# Nanobody mutations against a DUF1579 domain protein

The binder covers a methionine-rich, partly aromatic surface formed by the strands and adjoining loops of a DUF1579 domain-containing protein from an unclassified Pseudomonadota bacterium. Every structure and binding outcome here is computed rather than measured.

Target: MKARNILLSLLFSLASVAYSSEKSAPDQKMAEMMKAWQDSATPGPEHAMLKSLVGKWKVTTKSWQSEGAVPEETVGSSTFKSILGGRFVQQDFKGKMMGQSYEGTGMMGYNNVTKKFESTWHDSMSTASMRLEGTFDPTTKVIAETGEYHCPIRKSSQKMRSEFKIIDNNNATFTMYMPDMATGKEFKGMEQVYKRQ

Starting nanobody: QVQLVESGGGLVQAGGTLKLSCAASGSISSFVKMAWYRQAPGKQRELVASILRDGGTDYADSVKGRFTISKDNAENTLYLRMNSLKPEDTAVYYCKAQTSLFMLLFGYWGQGTQVTVSS

The two are predicted to dock like this:
Amino acid sequence: MKARNILLSLLFSLASVAYSSEKSAPDQKMAEMMKAWQDSATPGPEHAMLKSLVGKWKVTTKSWQSEGAVPEETVGSSTFKSILGGRFVQQDFKGKMMGQSYEGTGMMGYNNVTKKFESTWHDSMSTASMRLEGTFDPTTKVIAETGEYHCPIRKSSQKMRSEFKIIDNNNATFTMYMPDMATGKEFKGMEQVYKRQ
Amino acid sequence: QVQLVESGGGLVQAGGTLKLSCAASGSISSFVKMAWYRQAPGKQRELVASILRDGGTDYADSVKGRFTISKDNAENTLYLRMNSLKPEDTAVYYCKAQTSLFMLLFGYWGQGTQVTVSS
């Protein structure tokens, strides 16, 4: 009668499979940490979307000091470059603001950990740094971001929000909303139309 | 908070001269554009002259050759020298200072000073 030997063999086989399939806890933890690092560092679809901006663009800018004001309109240019292994896109802008020569530089990225787009801007008109973060809506094709600025007139932190829309390979728009200085109500403070050159 | 205070207005006969001042309570060297505007009774406020941070100037056609805009960064003061004044120059004159942050426009207005030109 060999039923006892078959049962012991099955129990030994199950123990062997359980033992061999259950890698040491340090080895599994190390593998999980390495994958987490690799996933966080690897460019994905969001980075490819930003990379689609690479090239030269004509930029028409309208700016309003307040709701209902006559806008100042000017034409400038931007160059977008893919940098840091396709993880970021840098924009270099040249134009005018209020008749004064203007230049600015920005960076756009996507944080795989936070699942947020992140943007920065610096320009020749102030010493301030802008930082925005937000999300993409695939239905509207809008990257909606929010941030804060220290108002040079009120000397206080104010909220702002932006909408960046990649319409197609050759067309994009950017809009920034800010509180009206007199009423505190949100209005369109700036709008840009991008056309690929 | 920066304040702008205009002075130097008053009553003057046609052909006369006035010098307007706009004193700022803080530094003006950081403003991108400063300007004089005027508003006659029943009319919209109009640009008279502007000066950029880099020194570039612009004038309304109606005042070219008669008015001169200038600024003194050390004194934090904007000026408008008005020569050959005409009755049509009668208005409240306003100082404006403008700056930009991230391509957004910000501006201050003064309270205004009255200029009256009699014939």

Numbering runs sequentially along each chain, without an antibody scheme. The binder's CDR3 lies across the strands, while CDR1 and CDR2 meet the region around target M98 and Q100. The starting design is the first running best.

## L105Q

Variant L105Q matches the running best in predicted affinity. In CDR3, glutamine keeps leucine's packing on target S63 and M98 and adds hydrogen bonds to target Q65 and E72. Backbone hydrogen bonds from binder D54, F102 and M103 disappear, perhaps cancelling the gain. Leucine stays.

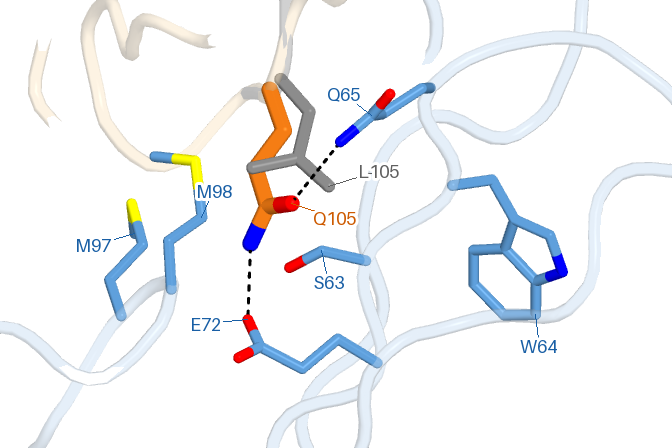
L105Q near target S63, Q65 and E72, with the old side chain gray, the new one orange and target residues blue. In every panel, a dashed line is a polar contact in that particular model; the text follows the consensus of the predictions, so the two can differ.

## K33P, D54P, S100K

According to the prediction, this mutant binds far worse than the running best. The pose shifts, and CDR1 position 33 moves from target M98 to M97 and M125. In CDR2, P54 loses aspartate's hydrogen bonds to target Q100, while CDR3 K100 only grazes the target. Proline's rigidity and missing backbone NH may contribute, but no mutation is isolated.

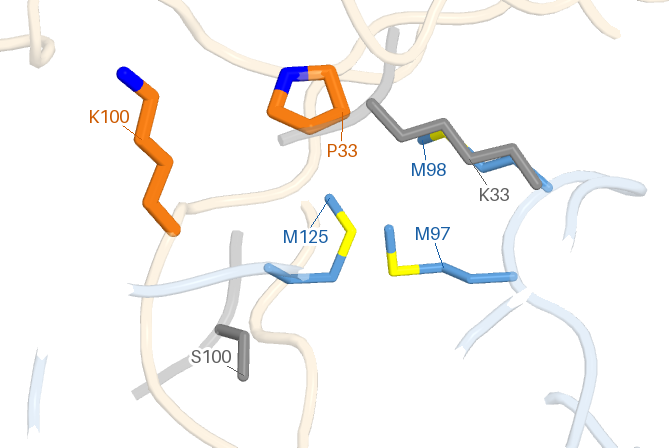
S100K and K33P near target M97, M98 and M125, with the old binder laid onto the new pose.

## T99K

The computed verdict on T99K is strongly detrimental. The CDR3 threonine only brushes target M98, yet the lysine mutant has no reliable pose. The contacts do not explain the loss.

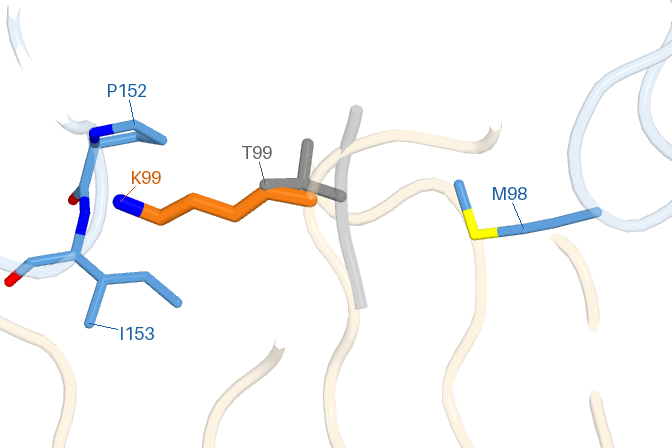
T99K superimposed on the earlier pose, near target M98, P152 and I153.

## L52I, L104M, G107Y

Predicted affinity for this mutant improves on the running best. In CDR3, flexible M104 retains target M176 and M178, trading G189 for Y149. Y107 packs against target Q65 and M181, where glycine offered almost nothing. CDR2 I52 loosens the contact with target G99. Added CDR3 packing plausibly helps, though credit cannot be divided. All three mutations carry forward.

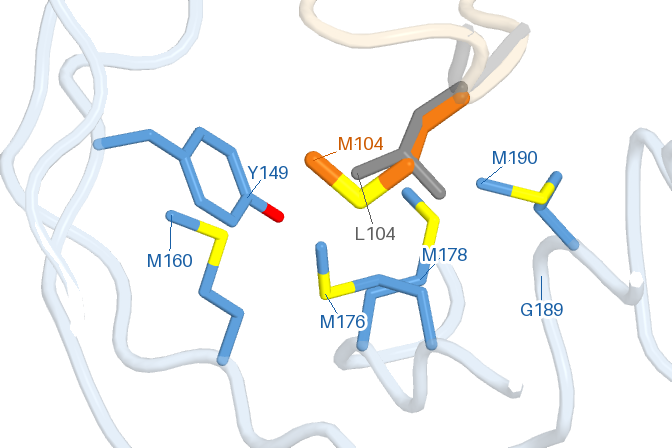
L104M among target Y149, M160, M176 and M178.

## L105Q on the updated design

Once L105Q is in this sequence, expected affinity is essentially unchanged. Glutamine hydrogen-bonds to target S63 and Q65 but gives up leucine's contacts with W64 and E72. Binder M103 again loses its backbone bond to target S63. This partly polar site seems to accept either side chain, and leucine stays.

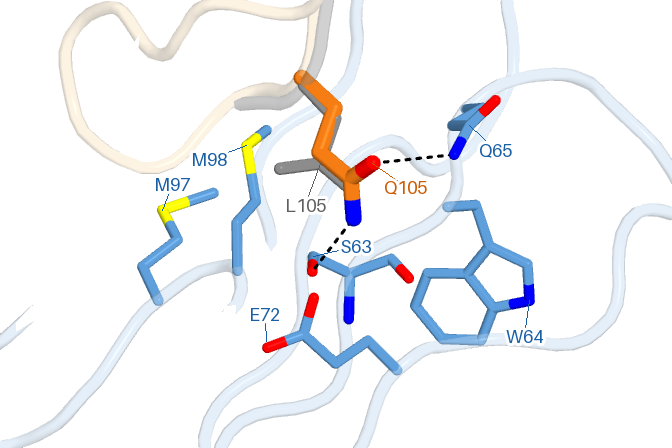
L105Q beside target S63, W64, Q65 and E72.

## T99K, S100L, Y108T

This CDR3 variant increases predicted affinity over the running best. L100 extends serine's contact with target M125 to M97 and M98, a sensible match of leucine to methionines. K99 now packs on target P152 and I153, presumably through its hydrocarbon stem, and T108 retains tyrosine's contact with I153. Since T99K alone was harmful earlier, its effect appears to depend on the surrounding sequence. All three are kept.

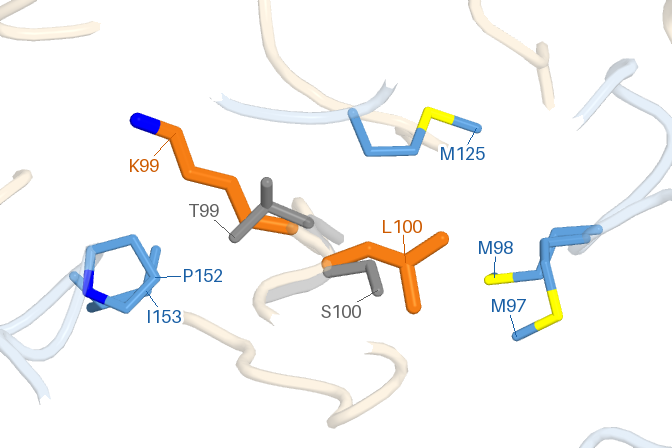
S100L and T99K near target M97, M98, M125, P152 and I153.

## Q98N

According to the prediction, Q98N binds better than the running best. The shorter CDR3 amide gives up a hydrogen bond to target Q65 and rests against M98. Binder V32 regains target Q100 and M125, and binder R53 now bonds to Q100 through its backbone. Shortening the side chain may let neighboring loops settle more closely. N98 carries forward.

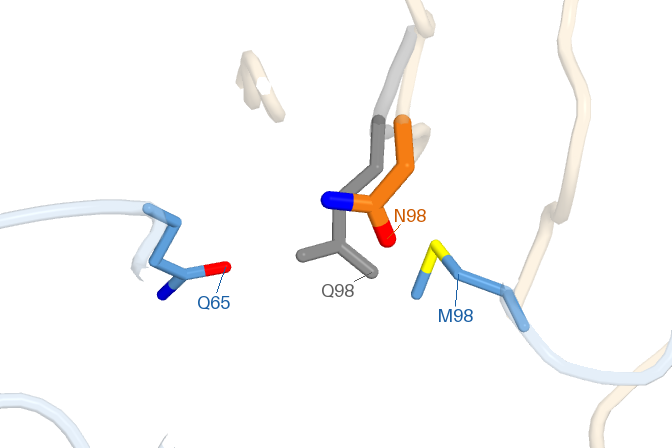
Q98N beside target Q65 and M98.

## L100S, M104L, Y107G

The modelled verdict on these reversions is severely detrimental, with no dependable pose. They remove side chains that packed on target M97 and M125 (L100), Y149, M160, M176 and M178 (M104), and Q65 and M181 (Y107). Like the lone T99K mutant, this one combines K99 with the original S100, L104 and G107, suggesting that the lysine needs at least one of their replacements.

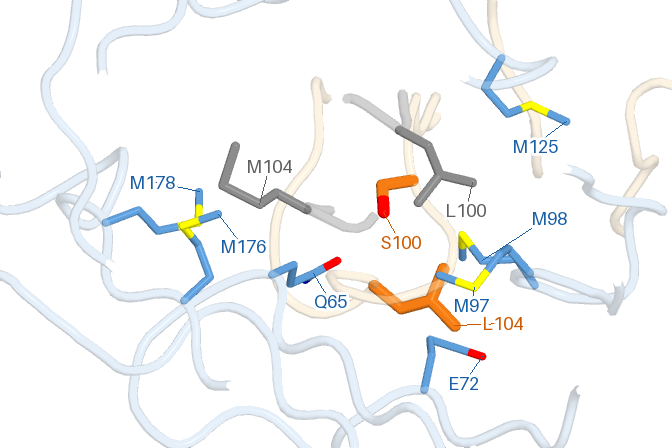
M104L and L100S overlaid on the earlier pose, near target M97, M125, M176 and M178.

## F31P, F102G, Y107R

Predicted affinity declines steeply from the running best, and the placement is uncertain. Glycine deletes the CDR3 ring lying among target W121, M130, Y149 and M160. Arginine puts a charge where tyrosine met target Q65 and M181, while CDR1 F31 hardly contacted the target. Emptying the hydrophobic pocket is a likely cause, though untested alone.

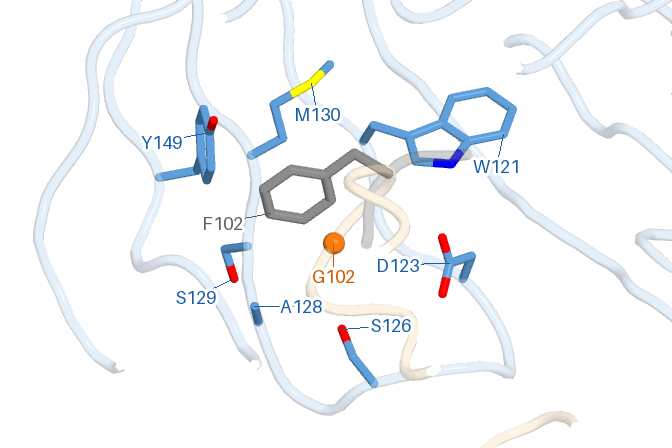
F102G overlaid on the earlier pose, near target W121, M130 and Y149.

## R53T, D54N, F106W

With these mutations in place, expected affinity is much lower, and no convincing complex emerges. Binder R53 and D54 both held target Q100, with R53 also bonding to the backbone of target S124. CDR3 F106 fitted against target Y149, C151, P152, M178 and M181. Threonine may be too short, or tryptophan too bulky.

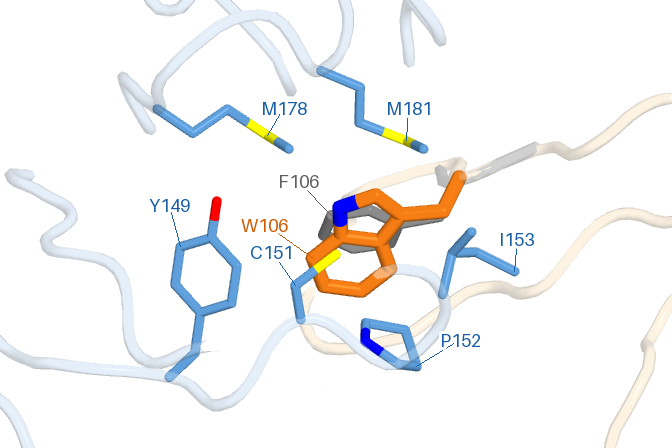
F106W superimposed on the earlier pose, near target Y149, C151, M178 and M181.

## R53Y, L105Y, T108I

This variant sharply decreases predicted affinity and yields no trustworthy pose. Tyrosine may not reproduce binder R53's bond to target S124, and a ring at 105 may crowd target Q65 and M98. Position 108 previously touched target I153. The effects cannot be separated.

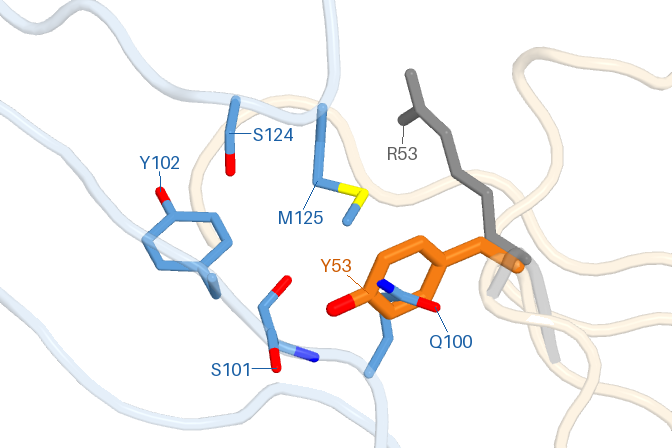
R53Y overlaid on the earlier pose, near target Q100, S124 and M125.

## F102L, L105I, F106L

The prediction has this mutant binding worse than the running best. L102 retains target W121, A128 and M130 but loses S129, Y149 and M160. L106 loses target Y149, C151 and M178, while I105 keeps leucine's contacts and adds target S63. The smaller leucines appear to underfill the space the phenylalanines occupied.

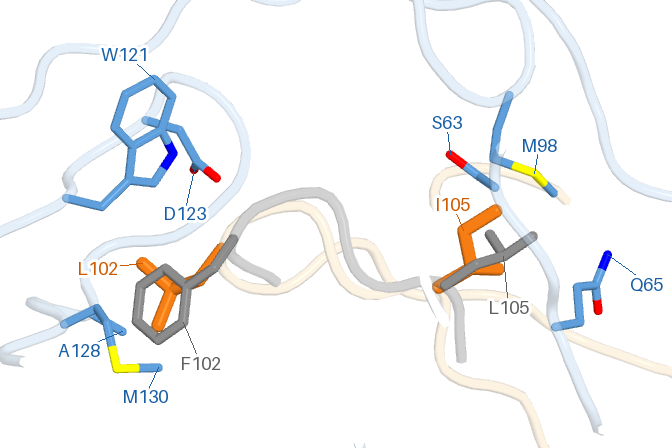
F102L and L105I near target S63, Q65, M98, W121 and M130.

## L101K

The computed verdict on L101K is strongly detrimental, with no credible pose. The CDR3 leucine lay against target Y149 and P152. A charged amine is probably costly to bury against these rings.

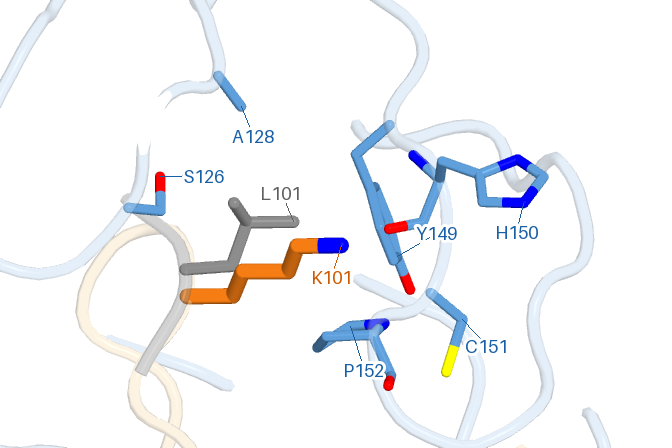
L101K superimposed on the earlier pose, near target Y149 and P152.

## R53W

Predicted affinity for R53W falls far below the running best. Arginine touched target Q100, S124 and M125, whereas tryptophan meets target M181 and A182 in a different pose. This single mutation suggests that arginine's slender reach and hydrogen bonding help set the binder's orientation.

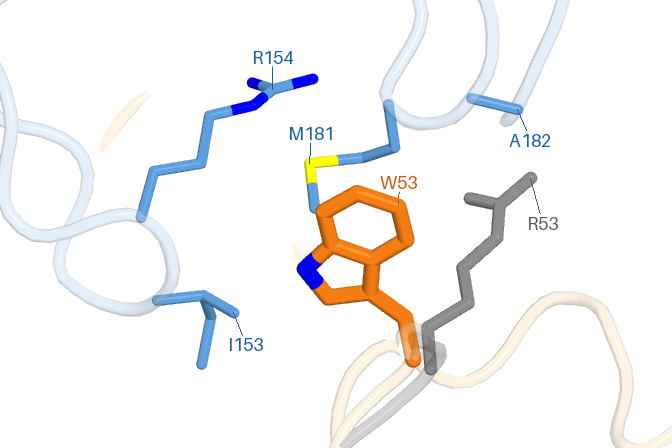
R53W near target M181 and A182, with the old binder laid onto the new pose.

## L101F, L105H, Y107L

Once these mutations are in, expected affinity is far lower. F101 adds target S126 and A128 and H105 adds target S63, but L107 loses target M181. The binder's framework residues Q1 and V2 also release target R154 and I153. Extra local contact evidently does not ensure a better overall fit.

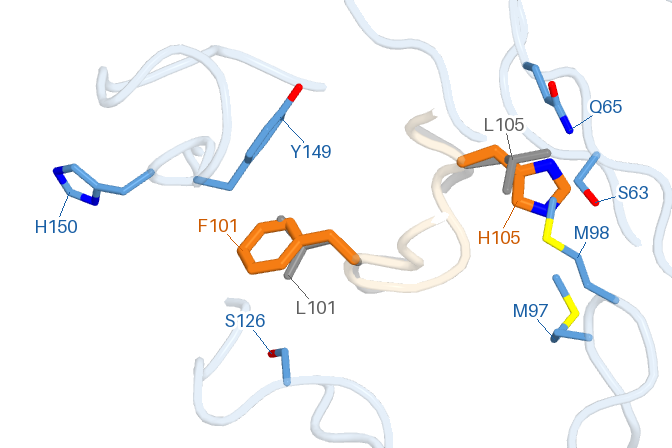
L105H and L101F near target S63, Q65, S126 and Y149.

## V32P

Variant V32P decreases predicted affinity relative to the running best. The CDR1 proline keeps target M98 and M125 but loses Q100, as do binder I52 and the backbone of binder R53. A new salt bridge from binder K33 to target E72 does not compensate. Proline may distort the loops around target Q100.

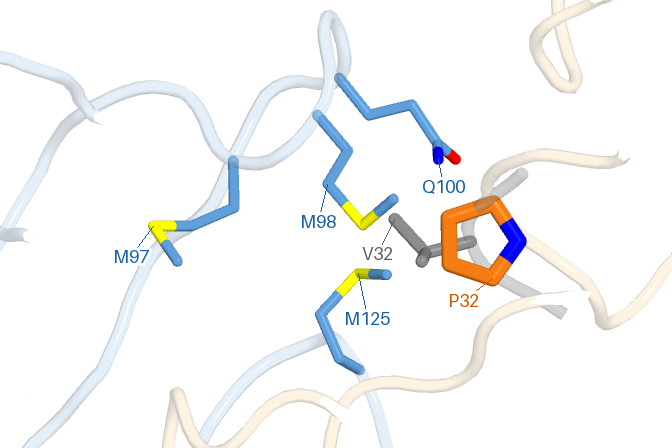
V32P beside target M98, Q100 and M125.

## I52S, M103W, Y107F

According to the prediction, this mutant binds much worse than the running best. W103 keeps methionine's contacts with target F93, M97, Y102, W121 and M190 and adds a hydrogen bond to Y102. However, binder F102 and M104 both lose target M160, so the larger ring may displace CDR3. S52 loses packing on target Q100, while F107 preserves tyrosine's contacts. No single cause is established.

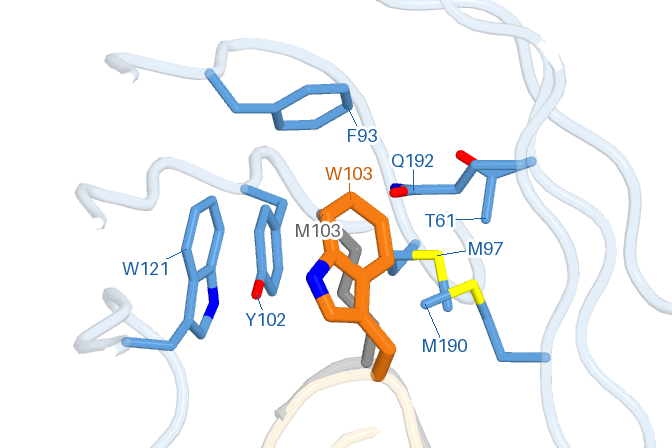
M103W among target F93, M97, Y102, W121 and M190.

## What the predictions favor

The best design overall carries L52I, Q98N, T99K, S100L, L104M, G107Y and Y108T. It has a confidently modelled interface and is predicted to bind far better than the start.

Final nanobody: QVQLVESGGGLVQAGGTLKLSCAASGSISSFVKMAWYRQAPGKQRELVASIIRDGGTDYADSVKGRFTISKDNAENTLYLRMNSLKPEDTAVYYCKANKLLFMMLFYTWGQGTQVTVSS

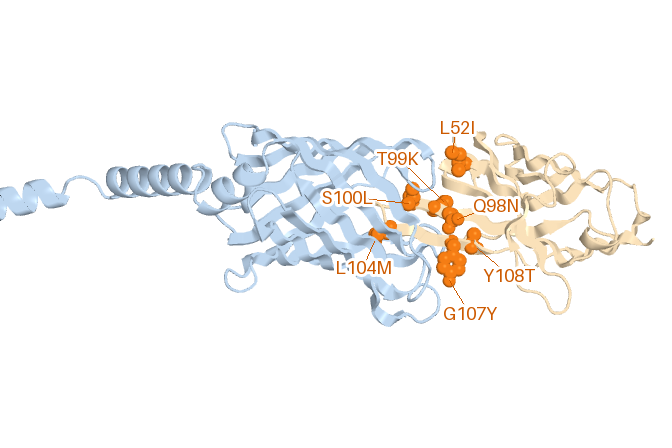
The final complex, with the target pale blue, the binder pale orange and mutated side chains as orange spheres.

The predictions favor a hydrophobic CDR3 fitted closely to the target's methionines and aromatic rings. In the binder, that means leucines at 100 and 101, phenylalanines at 102 and 106, flexible methionines at 103 and 104, and tyrosine at 107, although much of this evidence comes from combined mutations. Binder position 98 prefers asparagine to glutamine, 105 accepts leucine or glutamine, and lysine at 99 suits only some backgrounds. Binder V32, R53 and D54 secure the edge around target Q100.

The predictions argue against lysine at binder position 101, tryptophan at 53 and proline at 32. Less directly, they disfavor shrinking the phenylalanines or forcing larger rings into positions 101 and 103–106. An extra hydrogen bond appears to offer little when the surrounding fit is disturbed.